A minibinder against a pyridoxamine 5'-phosphate oxidase domain protein

We start with a binder of 63 residues, two helices with a phenylalanine-rich tail at each end. It lies against a pyridoxamine 5'-phosphate oxidase N-terminal domain-containing protein from a Gammaproteobacteria bacterium.

The target: MAKRFNSEEERDLFLKEPRIASLMYWGAEPAPIGVPVWFEWDGKTVRMFAFRTTPKINHMKKNPNISVLAHNRIGEPEGWVAFDGIVRISDISVNEWRPFLDRVVPKYWDLSDPVYAEEIESWRAIPESFVWLDLNPVSIRSGGA

The starting binder: MSFFFLTPKQRKSLRKLSKVFNKEISEVNESDLDDDEKSKIKILIFQNYIALLREVGFFFFFF

This is the structural model for those sequences.
Amino acid sequence: MAKRFNSEEERDLFLKEPRIASLMYWGAEPAPIGVPVWFEWDGKTVRMFAFRTTPKINHMKKNPNISVLAHNRIGEPEGWVAFDGIVRISDISVNEWRPFLDRVVPKYWDLSDPVYAEEIESWRAIPESFVWLDLNPVSIRSGGA
Amino acid sequence: MSFFFLTPKQRKSLRKLSKVFNKEISEVNESDLDDDEKSKIKILIFQNYIALLREVGFFFFFF
Repeated sequence: MAKRFNSEEERDLFLKEPRIASLMYWGAEPAPIGVPVWFEWDGKTVRMFAFRTTPKINHMKKNPNISVLAHNRIGEPEGWVAFDGIVRISDISVNEWRPFLDRVVPKYWDLSDPVYAEEIESWRAIPESFVWLDLNPVSIRSGGA
Repeated sequence: MSFFFLTPKQRKSLRKLSKVFNKEISEVNESDLDDDEKSKIKILIFQNYIALLREVGFFFFFF
């Protein structure tokens, strides 16, 4: 049977499509925790972001082992990519923040709607309230039909 | 693309809160405070903004 992705180029095209990924991390309880996340894959790093004060930041500082899963939307051909490794948490500079938001937010929000456009302007104004969650994967797994 | 259906009242409140937030951030940026103090105050302004958004039913579960 053929692989779902026959090259890194094919996999990377799949990852450029708008996809809500699942971030899996360890909290205080035995079961792992999964939450939805926005991401950008640049061929080397999975870049995510979060509010600085969200509880998942403290959990990931204590145990930085994570997995990030991106998969097909309902109605697309079956496919998925998973990234495993150690998350790095770092401060955001305005020089990185605004271009990142310009590339990533339109994948997820319709910015012709003034509610979402105004919200992103508020985020652009305060990079200090967010942190990067960066993953250079130790393992990339994939599959599908 | 929207996570929530927003009522007209919720949309109006969200837009008003966003404008107040941006004004407050601009005032801090224009102040004579040093960069570390500006950052601390802006983080508190954002935390209050998020709390006010939650009062009108708007949540950012993805972040």

The binder's first helix runs along the target from Asp113 to Ile126. Its second helix meets the target's Phe51, Glu119 and Ile126 to Phe130, and its C-terminal tail settles among the target's Trp38, Phe51, Trp109 and Trp123. Nothing here is measured in a lab: every structure and outcome is a computed prediction. Each round edits the working design, our best binder so far.

We begin with serine in place of Tyr49, on the second helix, which weakens predicted binding. The tyrosine lies against the target's Glu119 and hydrogen-bonds to it. Serine keeps a hydroxyl but probably lacks the reach, and the variant cannot be placed on the target with confidence. We keep tyrosine.

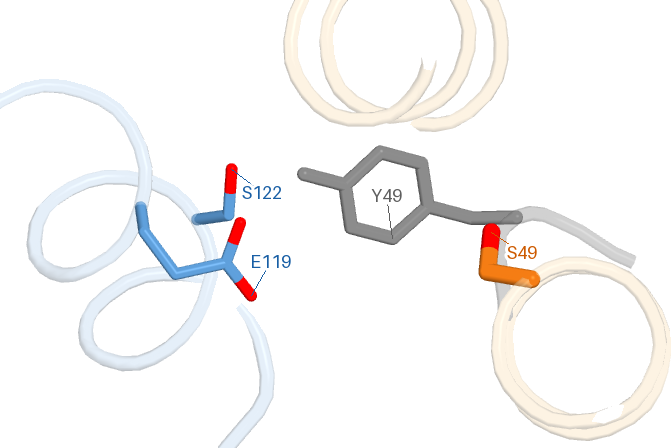
Serine in place of Tyr49 near the target's Glu119 and Ser122, with the old side chain gray, the new one orange and target residues blue. Throughout, dashed lines are the polar contacts of just the one model drawn; only those that persist from model to model count as bonds in the text.

Next come asparagine in place of Tyr49 and tyrosine in place of Phe60, and the modelled result is a loss. The original Phe60 sits in the tail against the target's Phe51, Trp109, Glu119 and Trp123. With no reliable pose for the variant, we cannot tell whether the shorter side chain or the added hydroxyl is responsible. Both edits are dropped.

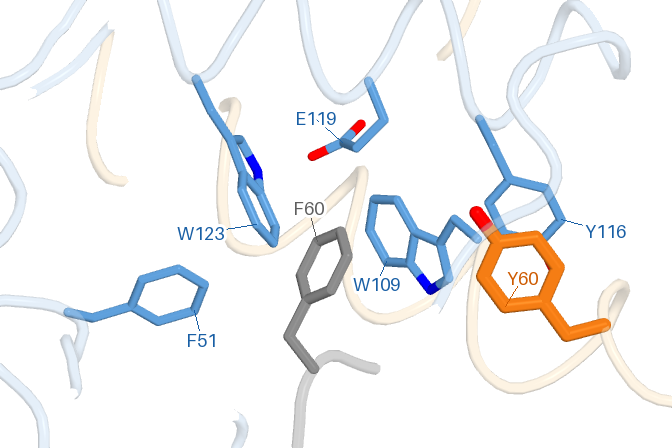
Tyrosine in place of Phe60, laid onto the earlier pose, with the target's Phe51, Trp109, Tyr116, Glu119 and Trp123.

With valine in place of Arg15 and histidine in place of Tyr49, expected binding is about flat. On the first helix, valine gives up a salt bridge to the target's Glu118 but still touches Pro114 and Val115. Histidine preserves both the packing and the hydrogen bond to the target's Glu119, suggesting that a polar ring suits this spot. The working design stays as it is.

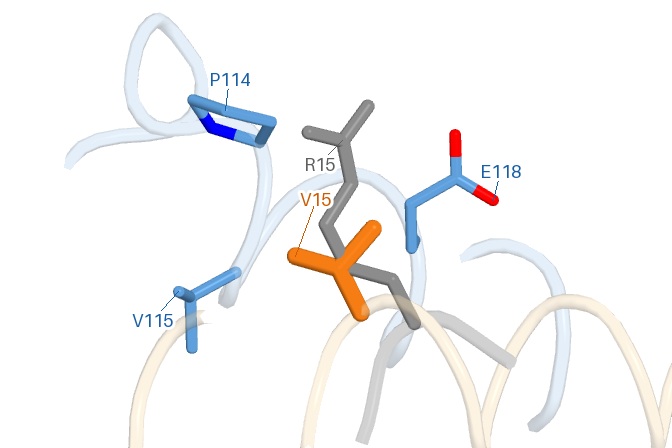
Valine in place of Arg15, with the target's Pro114, Val115 and Glu118.

Valine in place of Ser2, together with glutamate in place of Ile25, is a predicted step backward. Ser2 hydrogen-bonds to the target's Tyr116, which a valine side chain cannot do. Ile25 only grazes the target's Ala125 and Ile126, a nonpolar neighborhood that may disfavor a charge. No trustworthy pose emerges, and we set both aside.

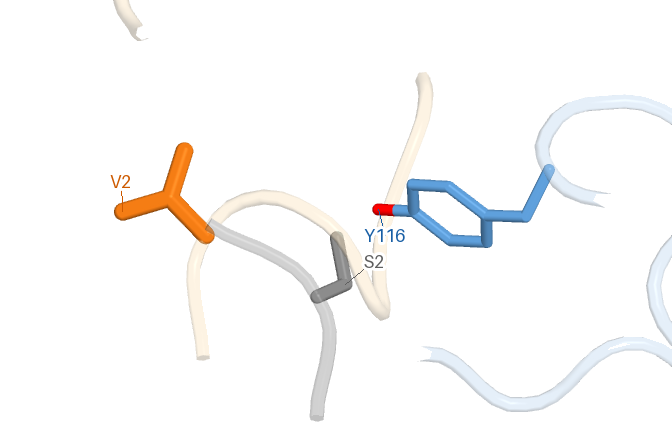
Valine in place of Ser2, laid onto the earlier pose, with the target's Tyr116.

Arginine in place of Asn22, on the first helix, strengthens predicted binding. Asparagine offers just a hydrogen bond to the target's Ser122. Arginine keeps that, adds one to the backbone of Glu118, and rests against Glu121 and Ser122. A long, positive side chain plausibly suits this acidic stretch, and Arg22 enters the working design.

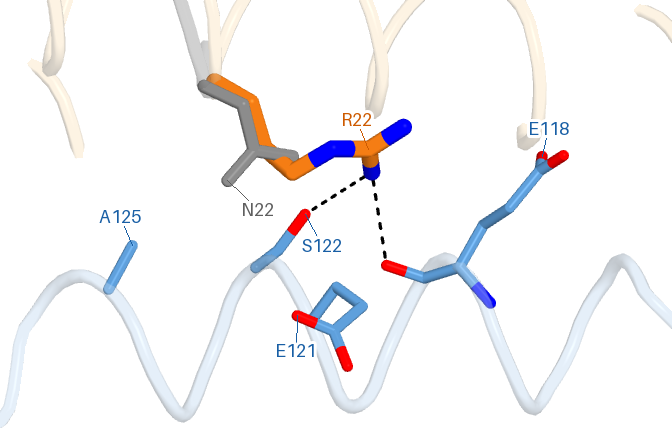
Arginine in place of Asn22, with the target's Glu118, Glu121, Ser122 and Ala125.

Now we take histidine in place of Met1 and histidine in place of Tyr49, and the computed effect is a gain. The first residue lets go of the target's Ile20 and Tyr108, while His49 holds Glu119 as tyrosine did. The binder's Ser18 shifts its hydrogen bonding to the target's Glu119, and the binder's Phe46 reaches Trp123. Those adjustments may help, though neither edit can claim the credit alone. Both go forward.

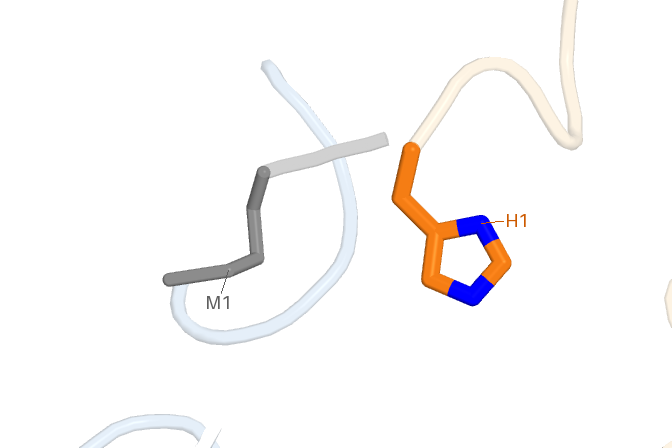
Histidine in place of Met1, with the old binder laid onto the new pose and no target residue close enough to draw.

With phenylalanine in place of Arg11 and tyrosine in place of Phe60, predicted binding is sharply down. Phenylalanine touches the target's Pro114 and Val115 but forfeits the salt bridge to Asp113. Tyr60 loses the hold that phenylalanine had on the target's Trp109 and Trp123. Either could be costly, and neither is kept.

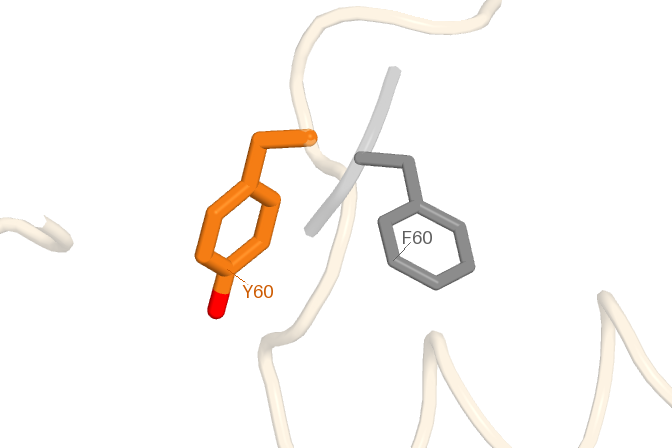
Tyrosine in place of Phe60, with the old binder laid onto the new pose and no target residue close enough to draw.

Serine in place of Arg11, with proline in place of Ile43, is a large regression in the prediction. The salt bridge to the target's Asp113 goes again, and serine hardly reaches Val115. Proline loosens the packing that isoleucine made on the target's Glu128 and, lacking a backbone NH, may disturb the second helix. We discard the pair.

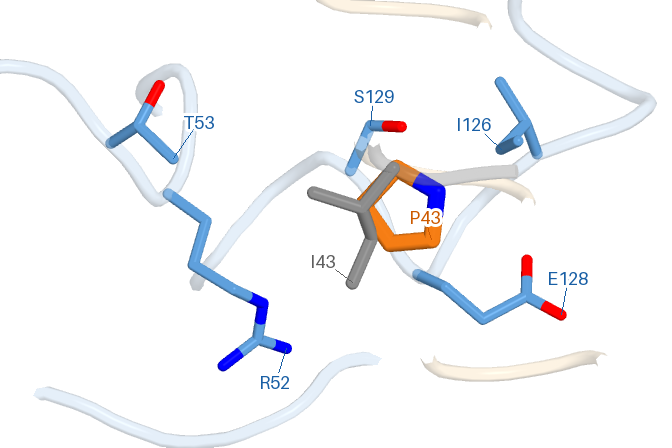
Proline in place of Ile43, with the target's Arg52, Thr53, Ile126, Glu128 and Ser129.

Tyrosine in place of Phe4 leaves expected binding about where it was. In the N-terminal tail, phenylalanine leans on the target's Tyr116, whereas tyrosine only brushes it. That contact seems to matter little, and Phe4 stays.

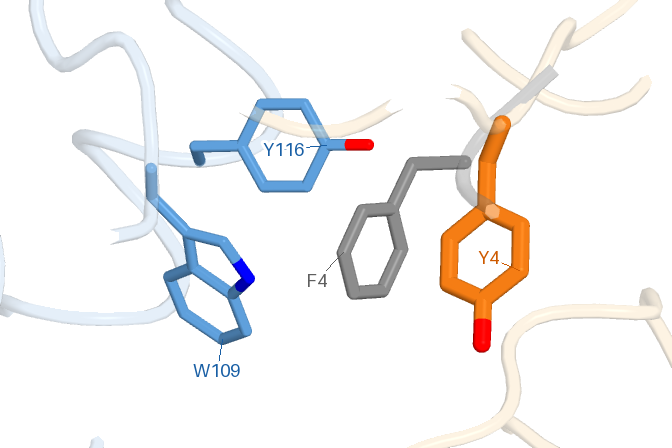
Tyrosine in place of Phe4, with the target's Trp109 and Tyr116.

Then we have lysine in place of Arg11 and phenylalanine in place of Arg15, and the modelled outcome is a loss. Lysine preserves the contacts with the target's Asp113 and Val115. Phenylalanine rests on the target's Pro114 and Glu118, but loses Val115 and the salt bridge. The ring may fit poorly, although lysine could also be an imperfect substitute. Both arginines remain.

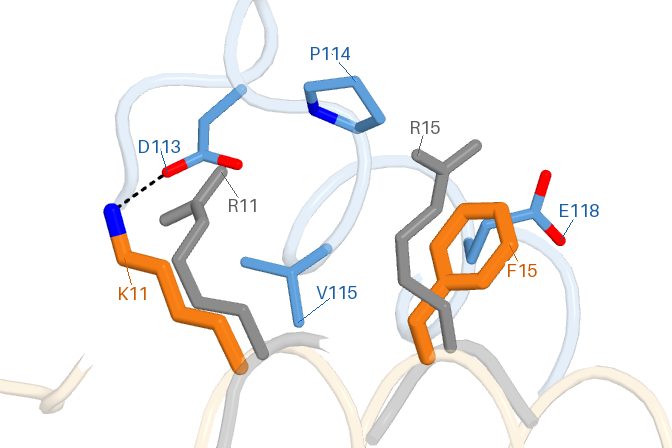
Phenylalanine in place of Arg15 and lysine in place of Arg11, with the target's Asp113, Pro114, Val115 and Glu118.

With proline in place of Phe60 and leucine in place of Phe62, computed binding is roughly level. Proline retains only a faint touch on the target's Trp109, and leucine moves from Pro36 and Trp38 over to Trp123. The tail can apparently rearrange and manage without these two rings. The edits are not adopted.

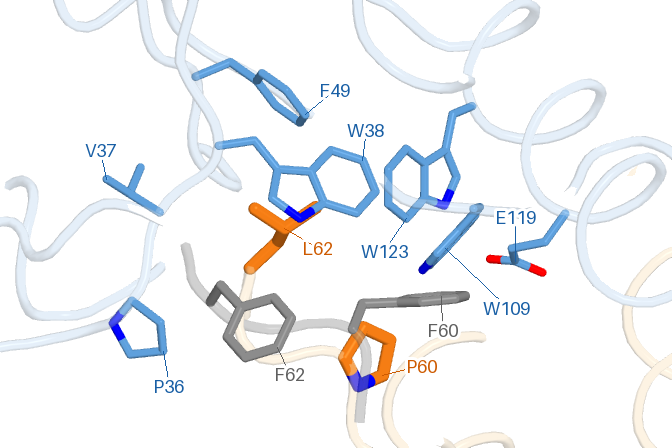
Leucine in place of Phe62 and proline in place of Phe60, with the target's Pro36, Val37, Trp38, Phe49, Trp109, Glu119 and Trp123.

Aspartate in place of Phe5, along with tyrosine in place of Phe61, is a predicted improvement. Neither tail position holds a steady contact before or after, so direct contacts do not explain it. Elsewhere, the binder's Phe63 regains a backbone hydrogen bond with the target's Phe51, and the salt bridge to the target's Glu118 passes from Arg15 to Arg22. We carry both edits forward.

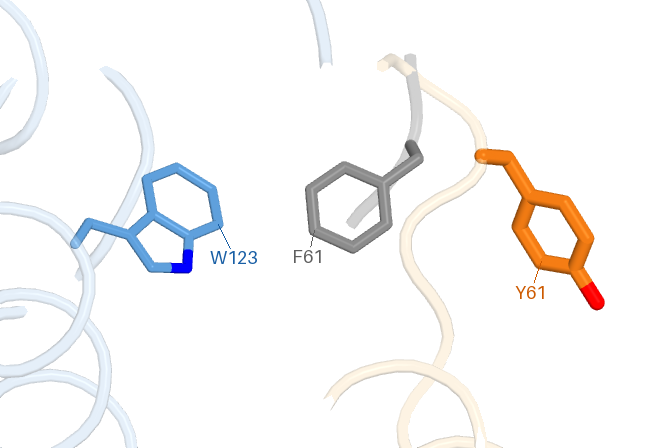
Tyrosine in place of Phe61, with the target's Trp123.

Arginine in place of Ser18 greatly weakens predicted binding. Serine fits close against the target's helix, hydrogen-bonding to Glu119 and, through backbone, to Ser122. Arginine makes a salt bridge with Glu119 and a hydrogen bond to the backbone of Val115, yet the binder's Arg15, Phe21 and Arg22 all lose packing. Its bulk probably wedges the helices apart, so we keep serine.

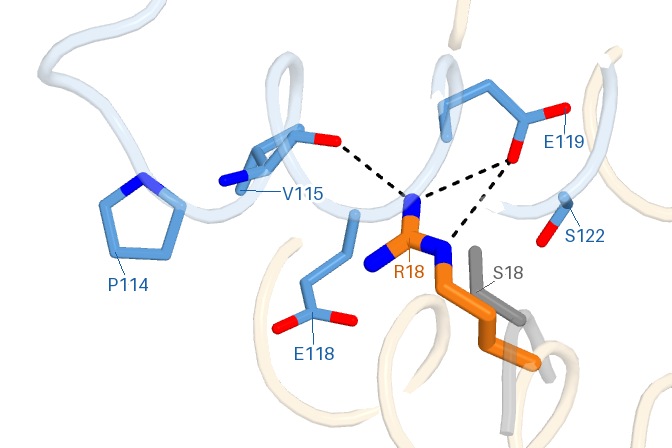
Arginine in place of Ser18, with the target's Pro114, Val115, Glu118, Glu119 and Ser122.

For proline in place of Phe62, the computed effect is a large loss. Phenylalanine covers the target's Ile20, Pro36 and Trp38. Proline touches just Val37 and Trp38, and the binder's Phe63 comes off Trp38. Since leucine was tolerated here, albeit with another edit, proline's rigid backbone or short reach is the likely trouble. Phe62 stays.

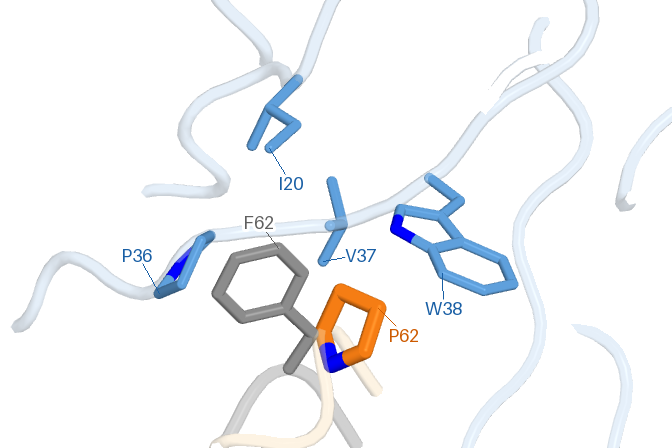
Proline in place of Phe62, with the target's Ile20, Pro36, Val37 and Trp38.

With phenylalanine in place of Ile50, expected binding is far down. Isoleucine, on the second helix, nestles against the target's Phe51. The larger ring finds no lasting contact, and the binder's Ser18 and Arg22 lose interactions too. The space seems too tight for it, and we retain isoleucine.

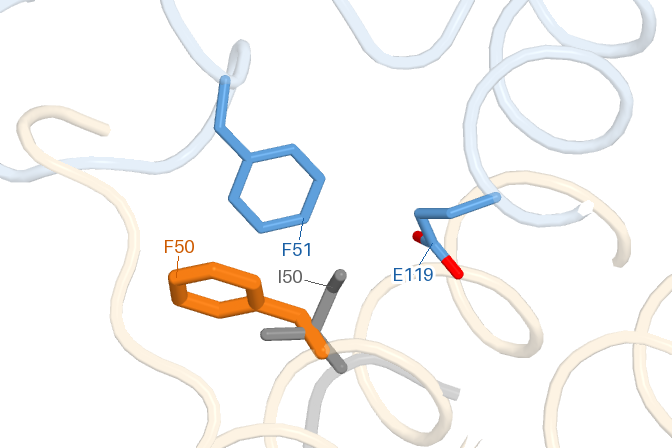
Phenylalanine in place of Ile50, with the target's Phe51 and Glu119.

Isoleucine in place of Arg15 is a modelled improvement. By now this arginine has no salt bridge and simply lies on the target's Pro114 and Val115. Isoleucine covers both and adds Glu118. A compact, branched side chain seems to suit the patch, consistent with valine being tolerated earlier. Ile15 joins the working design.

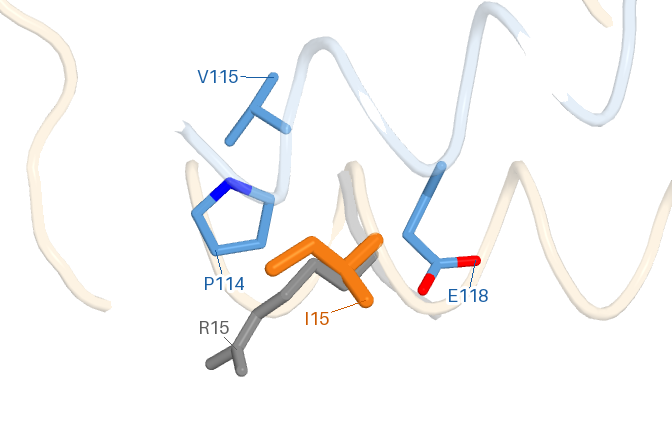
Isoleucine in place of Arg15, with the target's Pro114, Val115 and Glu118.

Glutamate in place of Asp35 leaves predicted binding essentially unchanged. The charge is the same, and neither side chain engages the target from this part of the second helix. Asp35 stays.

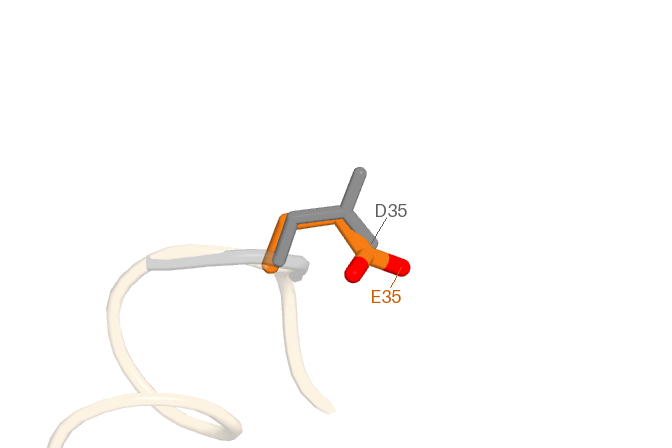
Glutamate in place of Asp35, with no target residue close enough to draw.

Asparagine in place of Phe3, plus asparagine in place of Phe60, makes no real difference in the prediction. Asn3 gains packing and a hydrogen bond with the target's Tyr116, where phenylalanine had no steady contact. Asn60 surrenders most of the ring's packing, only skimming the target's Trp109 and Trp123. The effects might cancel, or both might be small. We keep neither.

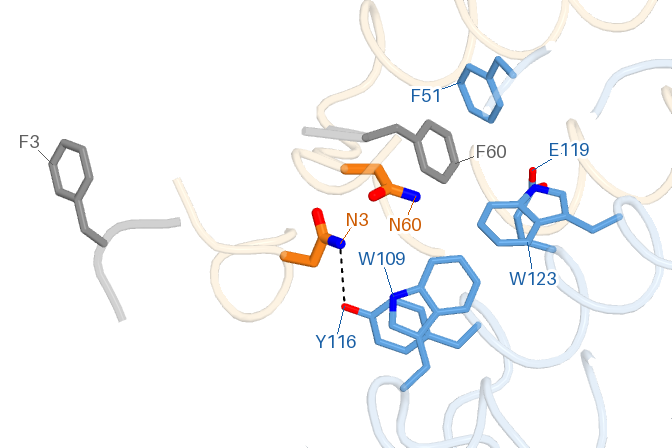
Asparagine in place of Phe60 and of Phe3, with the target's Phe51, Trp109, Tyr116, Glu119 and Trp123.

With asparagine in place of Phe3 on its own, computed binding is about flat. This time it scarcely meets the target's Tyr116, so that hydrogen bond looks unreliable. The working design is unchanged.

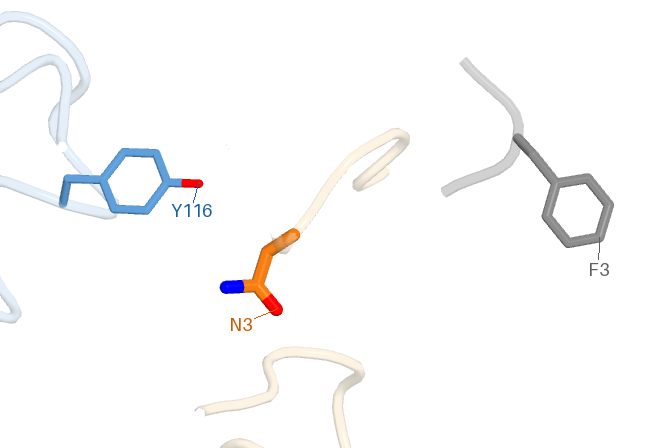
Asparagine in place of Phe3, with the old binder laid onto the new pose and the target's Tyr116.

That leaves the design from the Ile15 round as the best overall. It carries His1, Asp5, Ile15, Arg22, His49 and Tyr61, and is predicted to bind far better than the start, with a confidently modelled interface.

Its sequence: HSFFDLTPKQRKSLIKLSKVFRKEISEVNESDLDDDEKSKIKILIFQNHIALLREVGFFFYFF

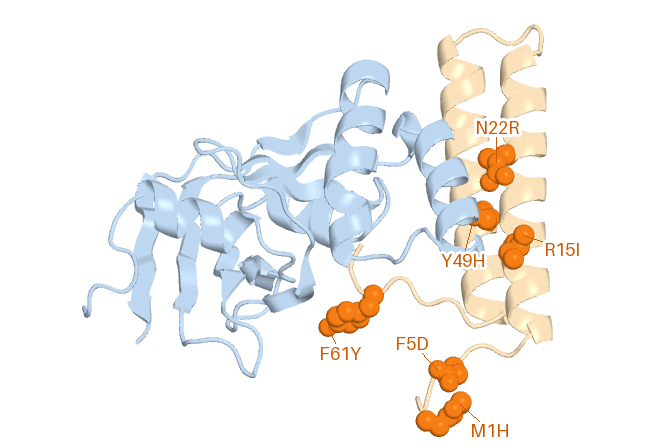
The final complex, with the target pale blue, the binder pale orange and the side chains that differ from the start as orange spheres.

So what does this target want? Along the binder's first helix, the predictions favor a branched hydrophobic residue at 15 over the target's Pro114 and Val115, a small serine at 18, and arginine at 22 beside the target's Glu118, Glu121 and Ser122. Arginine at 11, paired with the target's Asp113, looks worth keeping, though it was never changed alone.

On the second helix, they favor a hydrogen-bonding ring at 49 for the target's Glu119 and isoleucine at 50 against the target's Phe51. The binder's Phe46 and Phe63 make broad aromatic contacts but were never varied. In the tail, a sizeable hydrophobic residue suits 62, while 60 tolerates smaller side chains despite its many contacts.

The predictions argue against extra bulk at 18 or 50, serine at 49 and proline at 62. Less certainly, since they came only in paired edits, they also disfavor tyrosine at 60, phenylalanine at 15 and proline at 43.